The starting design is a 126-residue nanobody modelled against an ATPase AAA-type core domain-containing protein from Bacteroides. Its CDR3 loop lies along the target's C-terminal strand, while its framework rests against a neighboring helix. All structures and outcomes here are computed, with binding judged by how a structure prediction model scores the interface and never by experiment.

The target sequence is: MKTKKILILGRQGVGKTQLANLLSKALGIPITEEVECLGKLPNEEGIYTSNSIPIEVANVGLPQGFMLIHIN

The starting binder is: QVQLQESGGGLVQAGGSLRLSCAASGRTFSDFSYGWYRQAPGKEREFVATIYPSGRTYYADSVKGRFTISRDNAKNTVYLQMNSLKPEDTAVYYCAALKIYFFPNIIILDSDDVYWGQGTQVTVSS

The two are predicted to dock like this:
């Protein structure tokens, strides 16, 4: 009922997939695919990952209904 | 809820200075991160500067050394001091309040915890 759209940012190898798996099980939402830019984010429930979107871009361009998680 | 109102924009010649203000009302000012963002006609909104509750600041490369973000928790106001202005700085400048949750290796932001001002126009003539 809350946020069902999640974008996980971080460099390759920082644990994005592990976190995505945990959240998918905990929240009952599907893991979908890696995205290259905010414009490619579907308006659909899911967990999306990226290693190429700068945090400063994501902070301002995060679509409505999304939660942003950035792993260092 | 947080409401934001920018002021201080205007027309200035290249090389000049302006100081933008962002007055915040509503929930506790000191808990929020604040940022300045700008959007030129036909372009996407771009990051300018951020100040965190700790006071730590971060700047876009294009403005480092020229712009300074600051906050006054007693006045619930965020400032952007803009020096050495260039025509490329021409844009509508927006203040944003962001409830960012900080953990050692993770930050979290919900889109519902981002609040925008209405913007103030800055025009830099050559």

Residues are numbered sequentially along each chain, not by an antibody scheme. The backbones of binder N105, I107, L109 and S111 hydrogen-bond to those of target N72, H70, L68 and F66, respectively, in the manner of antiparallel strands. At the target helix, binder F47 and Y58 meet E56, binder L98 and L109 meet N59, and binder Y37 and W116 meet V60. Each round mutates the best binder so far, called the template.

Round 1 tests L109->Y. The leucine rests against target N59 while its backbone pairs with target L68. The variant ranks worse, and the model cannot place it on the target with confidence. A rigid ring tipped with a hydroxyl probably fits poorly where strand meets helix.

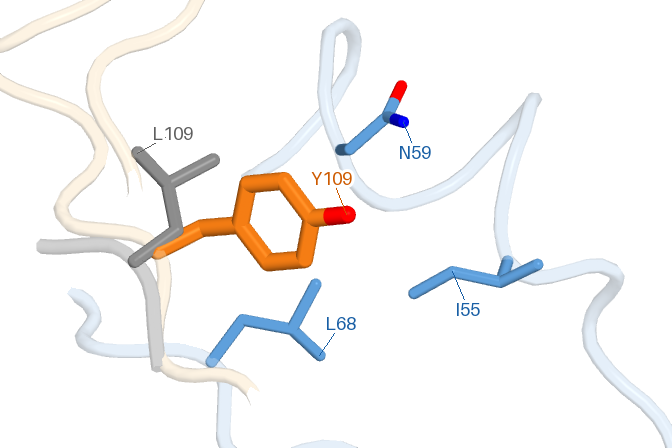
L109->Y is shown with the old side chain in gray, the new one in orange, and target I55, N59 and L68 in blue. Throughout, dashed lines are the polar contacts of just the one model drawn; the text goes by what most predictions agree on, which may be fewer bonds.

Round 2 makes I106->V, shortening a side chain that only grazes target I69, H70 and I71. The ranking is essentially unchanged, and the template keeps isoleucine. Valine settles against target I71, and binder L109 gains contact with target L68. Either branched hydrophobic residue seems adequate here.

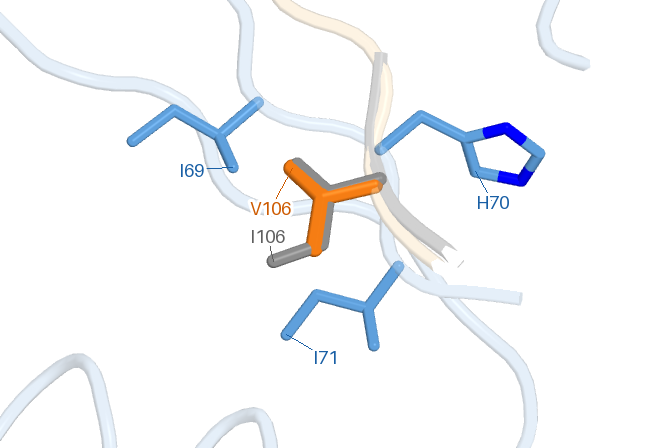
I106->V is shown beside target I69, H70 and I71.

Round 3 tests S111->Q. The serine lies against target L62 and hydrogen-bonds to the backbone of target G65 and F66, at one end of the strand pairing. The mutation is predicted to weaken binding greatly, and no reliable pose emerges. Glutamine can also form hydrogen bonds, but is probably too long to make them so close to the target's loop.

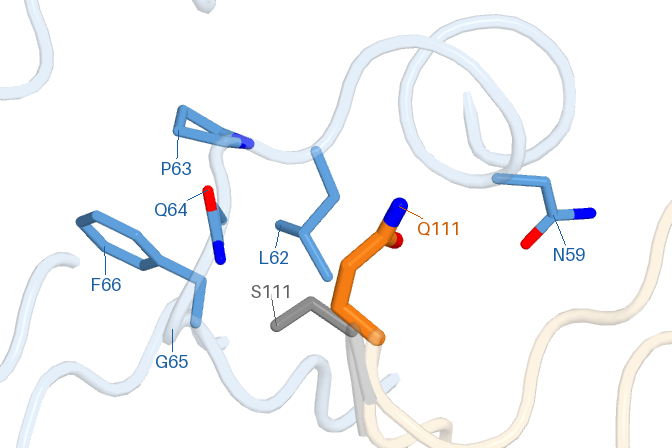
S111->Q is shown with target N59 and the loop from L62 to F66.

Round 4 makes S111->W, putting an indole in place of the same serine beside target L62, G65 and F66. This variant is far inferior by the score and cannot be placed confidently. With both a polar and an aromatic replacement faring badly, limited room is the likeliest explanation.

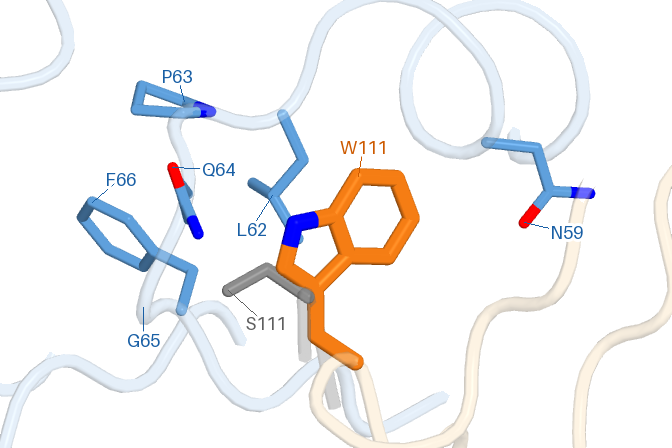
S111->W is shown near target L62, G65 and F66.

Round 5 combines N105->G + D110->N + V114->N. Binder N105 pairs with the backbone of target N72, D110 brushes target T3, L62, F66 and M67, and V114 just reaches target N59. The combination is expected to hurt, and its pose is uncertain. Glycine may loosen the end of the paired strand, but its effect cannot be separated from those of the other mutations.

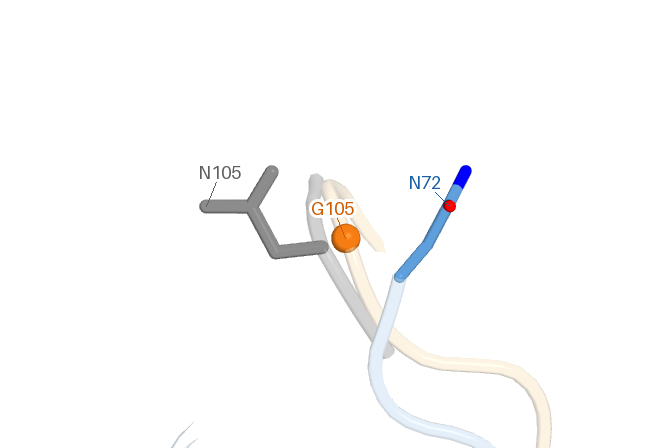
N105->G is shown next to target N72.

Round 6 tests N105->R alone, at the asparagine whose backbone bonds to target N72. It is predicted to boost binding greatly and becomes the template. Arginine keeps the pairing and adds hydrogen bonds to the backbone of target V14 and N72. Elsewhere, binder Y37 gains a hydrogen bond to the backbone of target E56 and binder V114 meets target V60, while binder Y58 eases away from target E56. Arginine's reach and its hydrogen-bond donors probably fasten this end of CDR3 to a second part of the target.

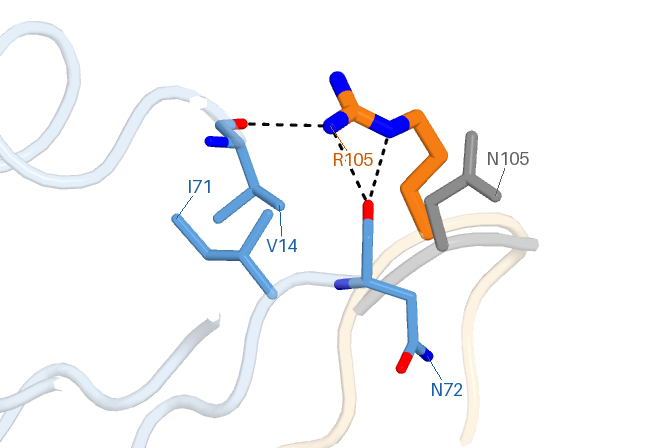
N105->R is shown with target V14, I71 and N72.

Round 7 makes L98->T, where leucine leans on target N59. The variant ranks far worse than the new template and has no dependable pose. Threonine, shorter and more polar, probably cannot cover the helix surface as leucine does.

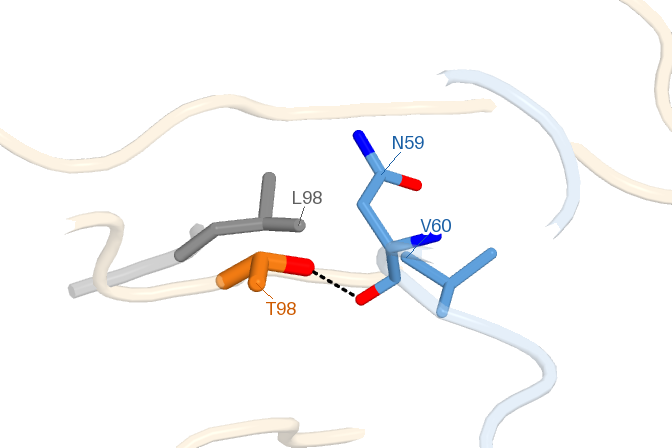
L98->T is shown beside target N59 and V60.

Round 8 tests L109->F, at the leucine that touches target N59 and pairs with target L68. It is predicted to diminish binding sharply, leaving the binder's placement in doubt. Since phenylalanine lacks tyrosine's hydroxyl, the ring itself now looks like the difficulty.

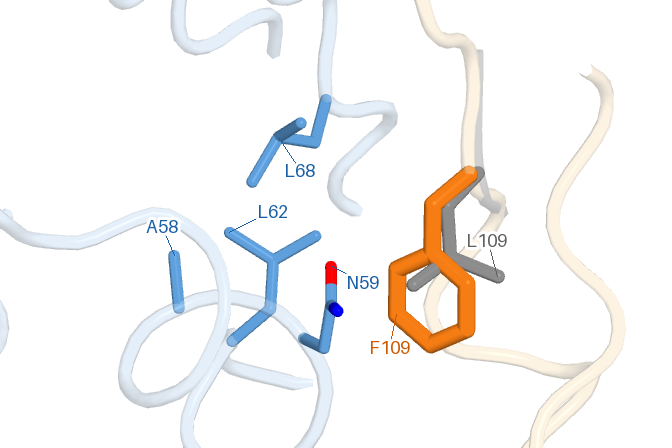
L109->F is shown among target A58, N59, L62 and L68.

Round 9 makes I107->R. The isoleucine lies against target I55 and H70 and pairs with the latter's backbone. The variant is superior by the score and becomes the template, now carrying R105 and R107. Arginine makes the same contacts, and binder V114 loses its packing against target V60, so the contacts do not explain the gain. The site may be partly exposed and suit a long side chain with a polar tip.

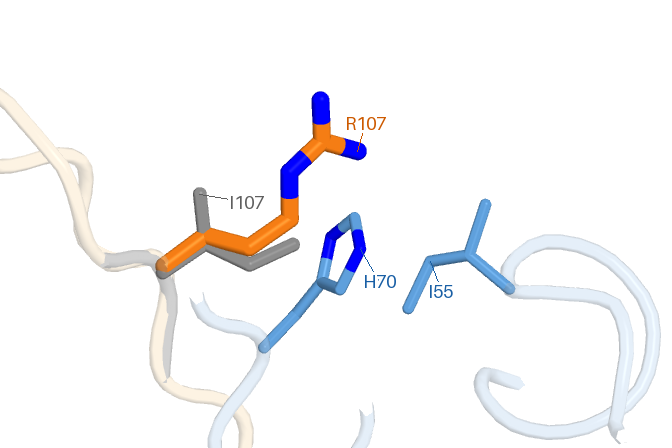
I107->R is shown with target I55 and H70.

Round 10 tries L109->F on this template, where leucine still meets target N59 and the backbone of L68. It ranks far worse. This time a pose is obtained, in which the pairing survives and the ring touches both target N59 and L68. The added contact apparently does not make up for a less suitable shape.

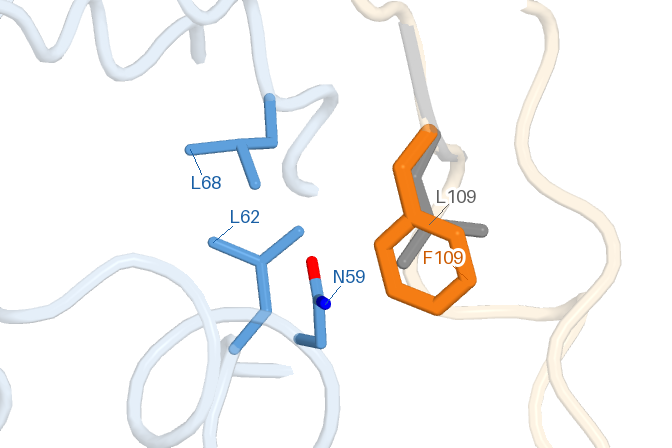
L109->F is shown near target N59, L62 and L68.

Round 11 tests L98->W, enlarging the residue that rests on target N59. It is expected to hurt considerably. Tryptophan spans target N59 and V60, and binder L109 gains packing against target L68, so lost contacts are not the explanation. The indole may be too bulky to sit comfortably against the helix.

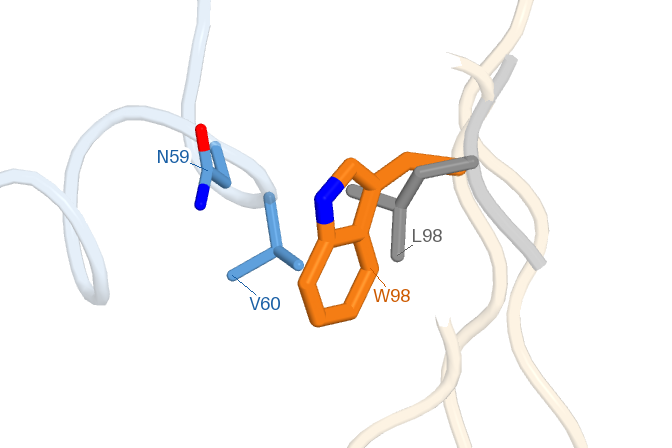
L98->W is shown beside target N59 and V60.

Round 12 combines L98->H + R107->S + I108->R. In the template, L98 touches target N59, R107 lies on target I55 and H70, and I108 covers target M67. The variant is far inferior by the score, with no trustworthy pose. Each mutation reduces nonpolar surface or adds polarity at a packing site, and any of them could be responsible.

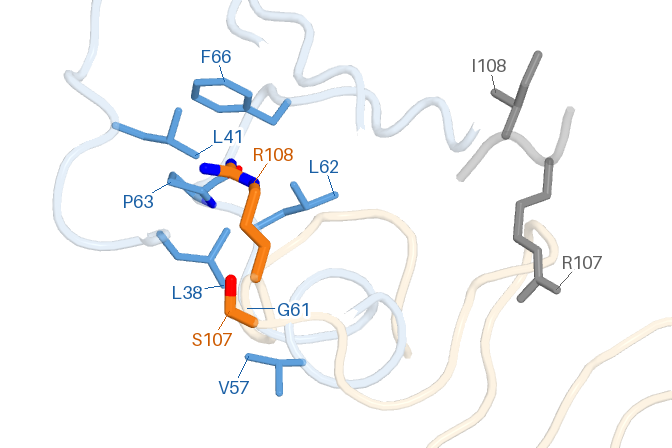
R107->S + I108->R is shown laid onto the template's pose, with target residues including V57, L62 and F66.

Round 13 makes I100->L + L109->F + D110->N. Binder I100 grazes target N59, L109 engages target N59 and L68, and D110 lightly touches target K2, F66 and M67. The set is predicted to weaken binding greatly, and the model finds no convincing placement. L109->F could account for this, given its showing alone on the same template, so little is learned about the other two.

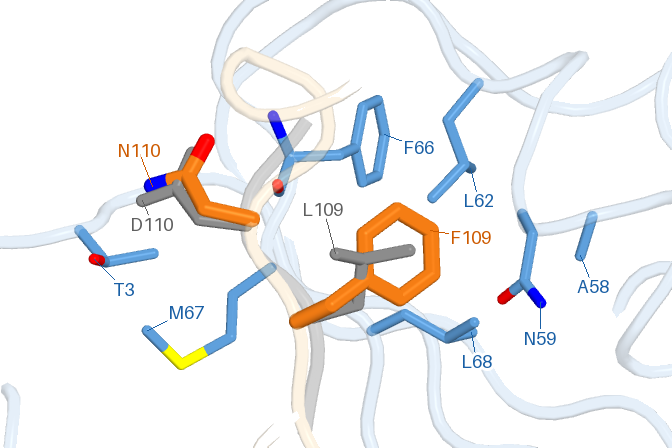
L109->F + D110->N is shown with target residues including N59, F66, M67 and L68.

Round 14 combines Y58->R + L98->F + R107->Q. Binder Y58, in CDR2, only skims target E56, while L98 meets target N59 and R107 lies on target I55 and H70. The variant ranks better, and all three mutations enter the template. Binder R58 remains marginal, F98 covers target N59 and V60, and Q107 keeps only the backbone bond to target H70. Binder L109 and V114 gain packing against target L68 and V60, respectively. A phenyl ring may cover the helix without tryptophan's bulk, but no mutation here can be credited on its own.

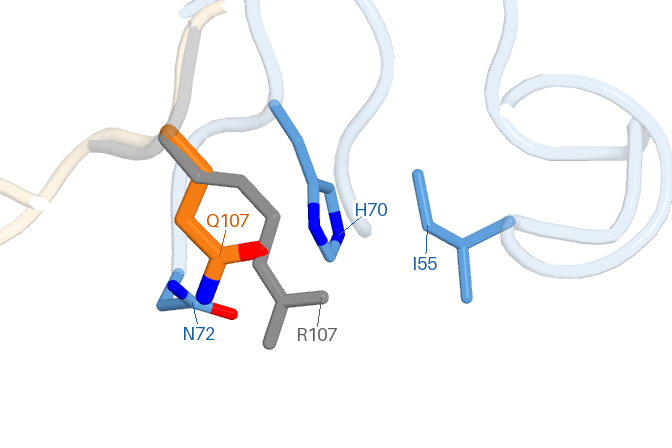
R107->Q is shown with target I55, H70 and N72.

Round 15 tests Y52->R + Q107->I + V114->Q. Binder Y52 has no consistent target contact, Q107 pairs with target H70, and V114 rests on target V60. The combination is predicted to diminish binding sharply. Binder R52 still finds no steady partner, I107 packs against target I55 and H70, and Q114 touches target N59, V60 and L62 while bonding to the target backbone from V60 to L62. Binder L109, S111 and W116 also gain contacts. The richer interface does not explain the loss, and shows that more contacts need not mean a better prediction.

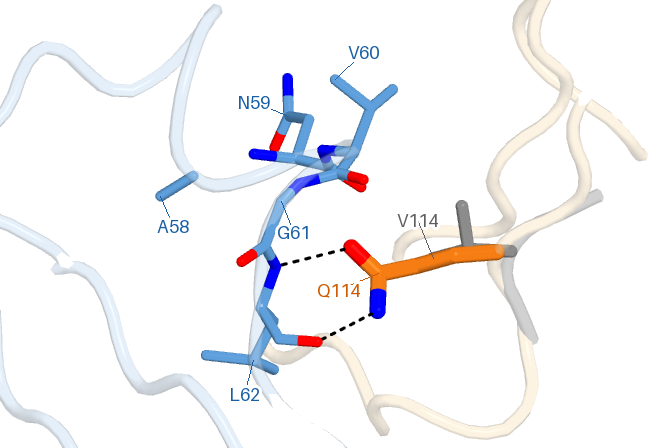
V114->Q is shown along target A58 through L62.

Round 16 applies L109->F to the current template, whose leucine packs against both target N59 and L68. The variant ranks far worse. The ring additionally reaches target L62, binder Q107 adds a hydrogen bond to target H70, and binder I108 meets target I69. These gains leave the result unexplained, though the same outcome on different templates suggests a local preference for leucine's shape.

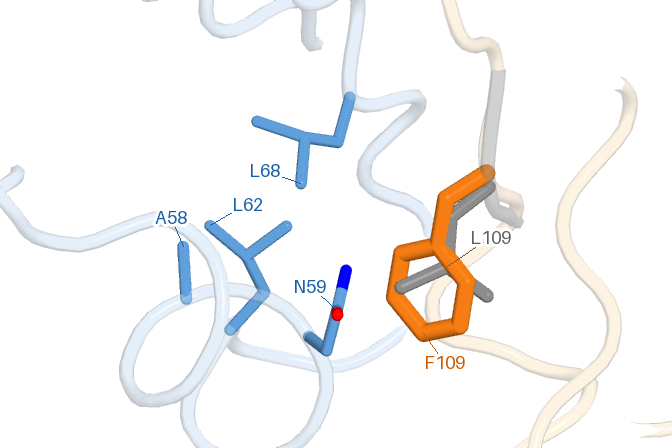
L109->F is shown amid target A58, N59, L62 and L68.

Round 17 makes I106->N + Q107->E + V114->F. Binder I106 now lies against target I69 and I71, Q107 pairs with target H70, and V114 touches target V60. The set is expected to hurt badly, and its pose is unreliable. Asparagine is plausibly a poor partner for the target's isoleucines, although the new negative charge or the larger ring could also contribute.

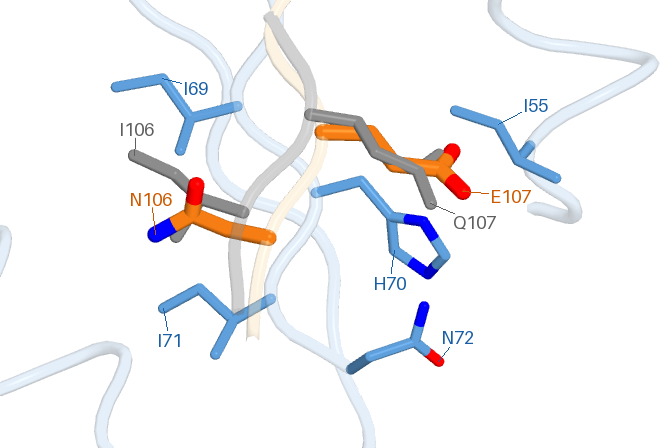
I106->N + Q107->E is shown with target I55 and I69 through N72.

Round 18 combines I106->P + L109->G + D110->N. Binder I106 covers target I69 and I71, L109 covers target N59 and L68, and D110 rests on target M67. The variant is far inferior by the score and cannot be positioned with confidence. Proline lacks a backbone NH and glycine has no side chain to pack, so together they may disrupt the strand, though neither is tested alone.

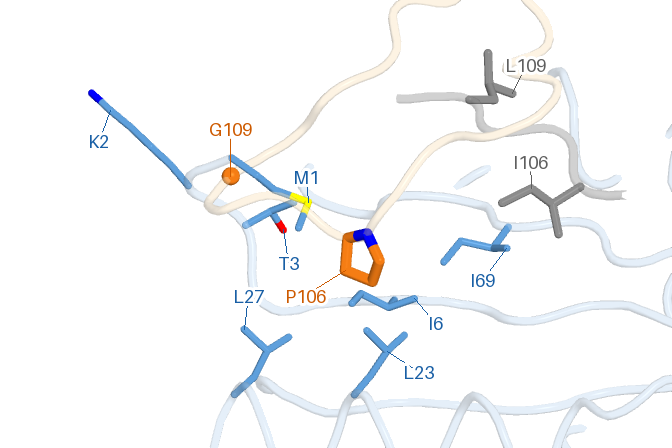
I106->P + L109->G is shown laid onto the template's pose, with target residues including T3, I6 and I69.

Round 19 tests Q107->I alone, where glutamine holds the target only through its backbone bond to H70. It is predicted to weaken binding greatly. Isoleucine keeps that bond and restores packing against target I55 and H70, so the contacts offer no reason for the drop. The result agrees with round 9 in suggesting a preference for a long, polar-tipped residue, and this mutation could by itself explain the outcome of round 15.

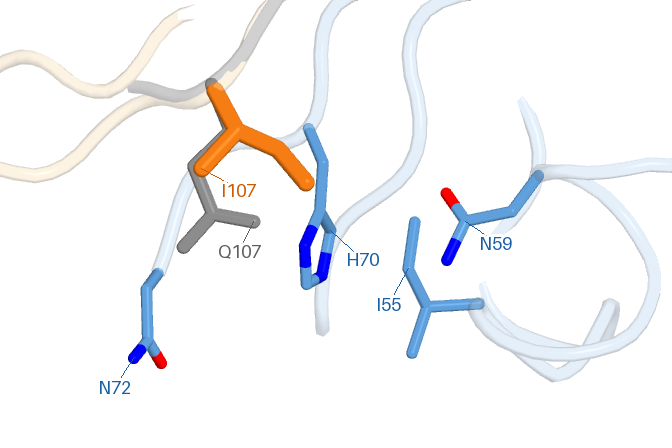
Q107->I is shown with target I55, N59, H70 and N72.

The best design overall is the template from round 14, which differs from the start by Y58->R + L98->F + N105->R + I107->Q. It ranks far better than the starting design, and its interface is predicted with confidence.

Its sequence is: QVQLQESGGGLVQAGGSLRLSCAASGRTFSDFSYGWYRQAPGKEREFVATIYPSGRTRYADSVKGRFTISRDNAKNTVYLQMNSLKPEDTAVYYCAAFKIYFFPRIQILDSDDVYWGQGTQVTVSS

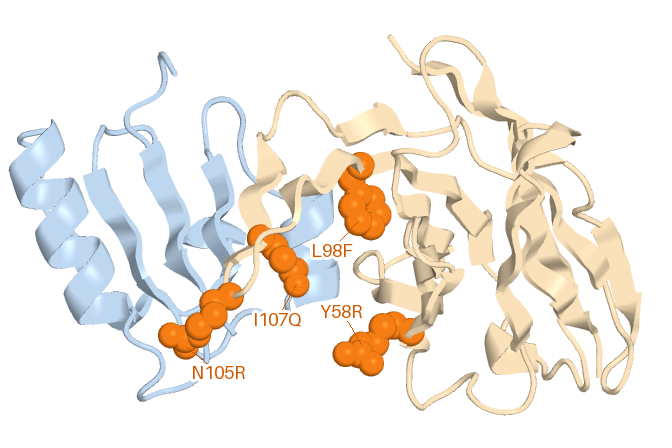
The final complex is shown with the target in pale blue, the binder in pale orange, and the side chains that differ from the start as orange spheres.

Against this target, the predictions favor a CDR3 that pairs with the backbone from target F66 to N72 through binder positions 105, 107, 109 and 111. They favor arginine at 105, which reaches the backbone of target V14 and gives the clearest single gain. At 107 they prefer glutamine or arginine to isoleucine, at 109 leucine, and at 111 a small serine that bonds to the target's loop. Between these positions, isoleucine or valine at 106 and isoleucine at 108 lie against the hydrophobic side chains of target I71, I69 and M67.

At the target helix, the favored design covers E56, N59 and V60 with binder Y37, F47, V114 and W116 and a medium-sized hydrophobic residue at 98, either leucine or phenylalanine. The value of binder R58 remains unresolved. The predictions argue against aromatic rings at 109, large side chains at 111, and threonine or tryptophan at 98. Less certainly, because the evidence comes from combined mutations, they also disfavor glycine or proline within the paired strand and polar residues at 106 and 108.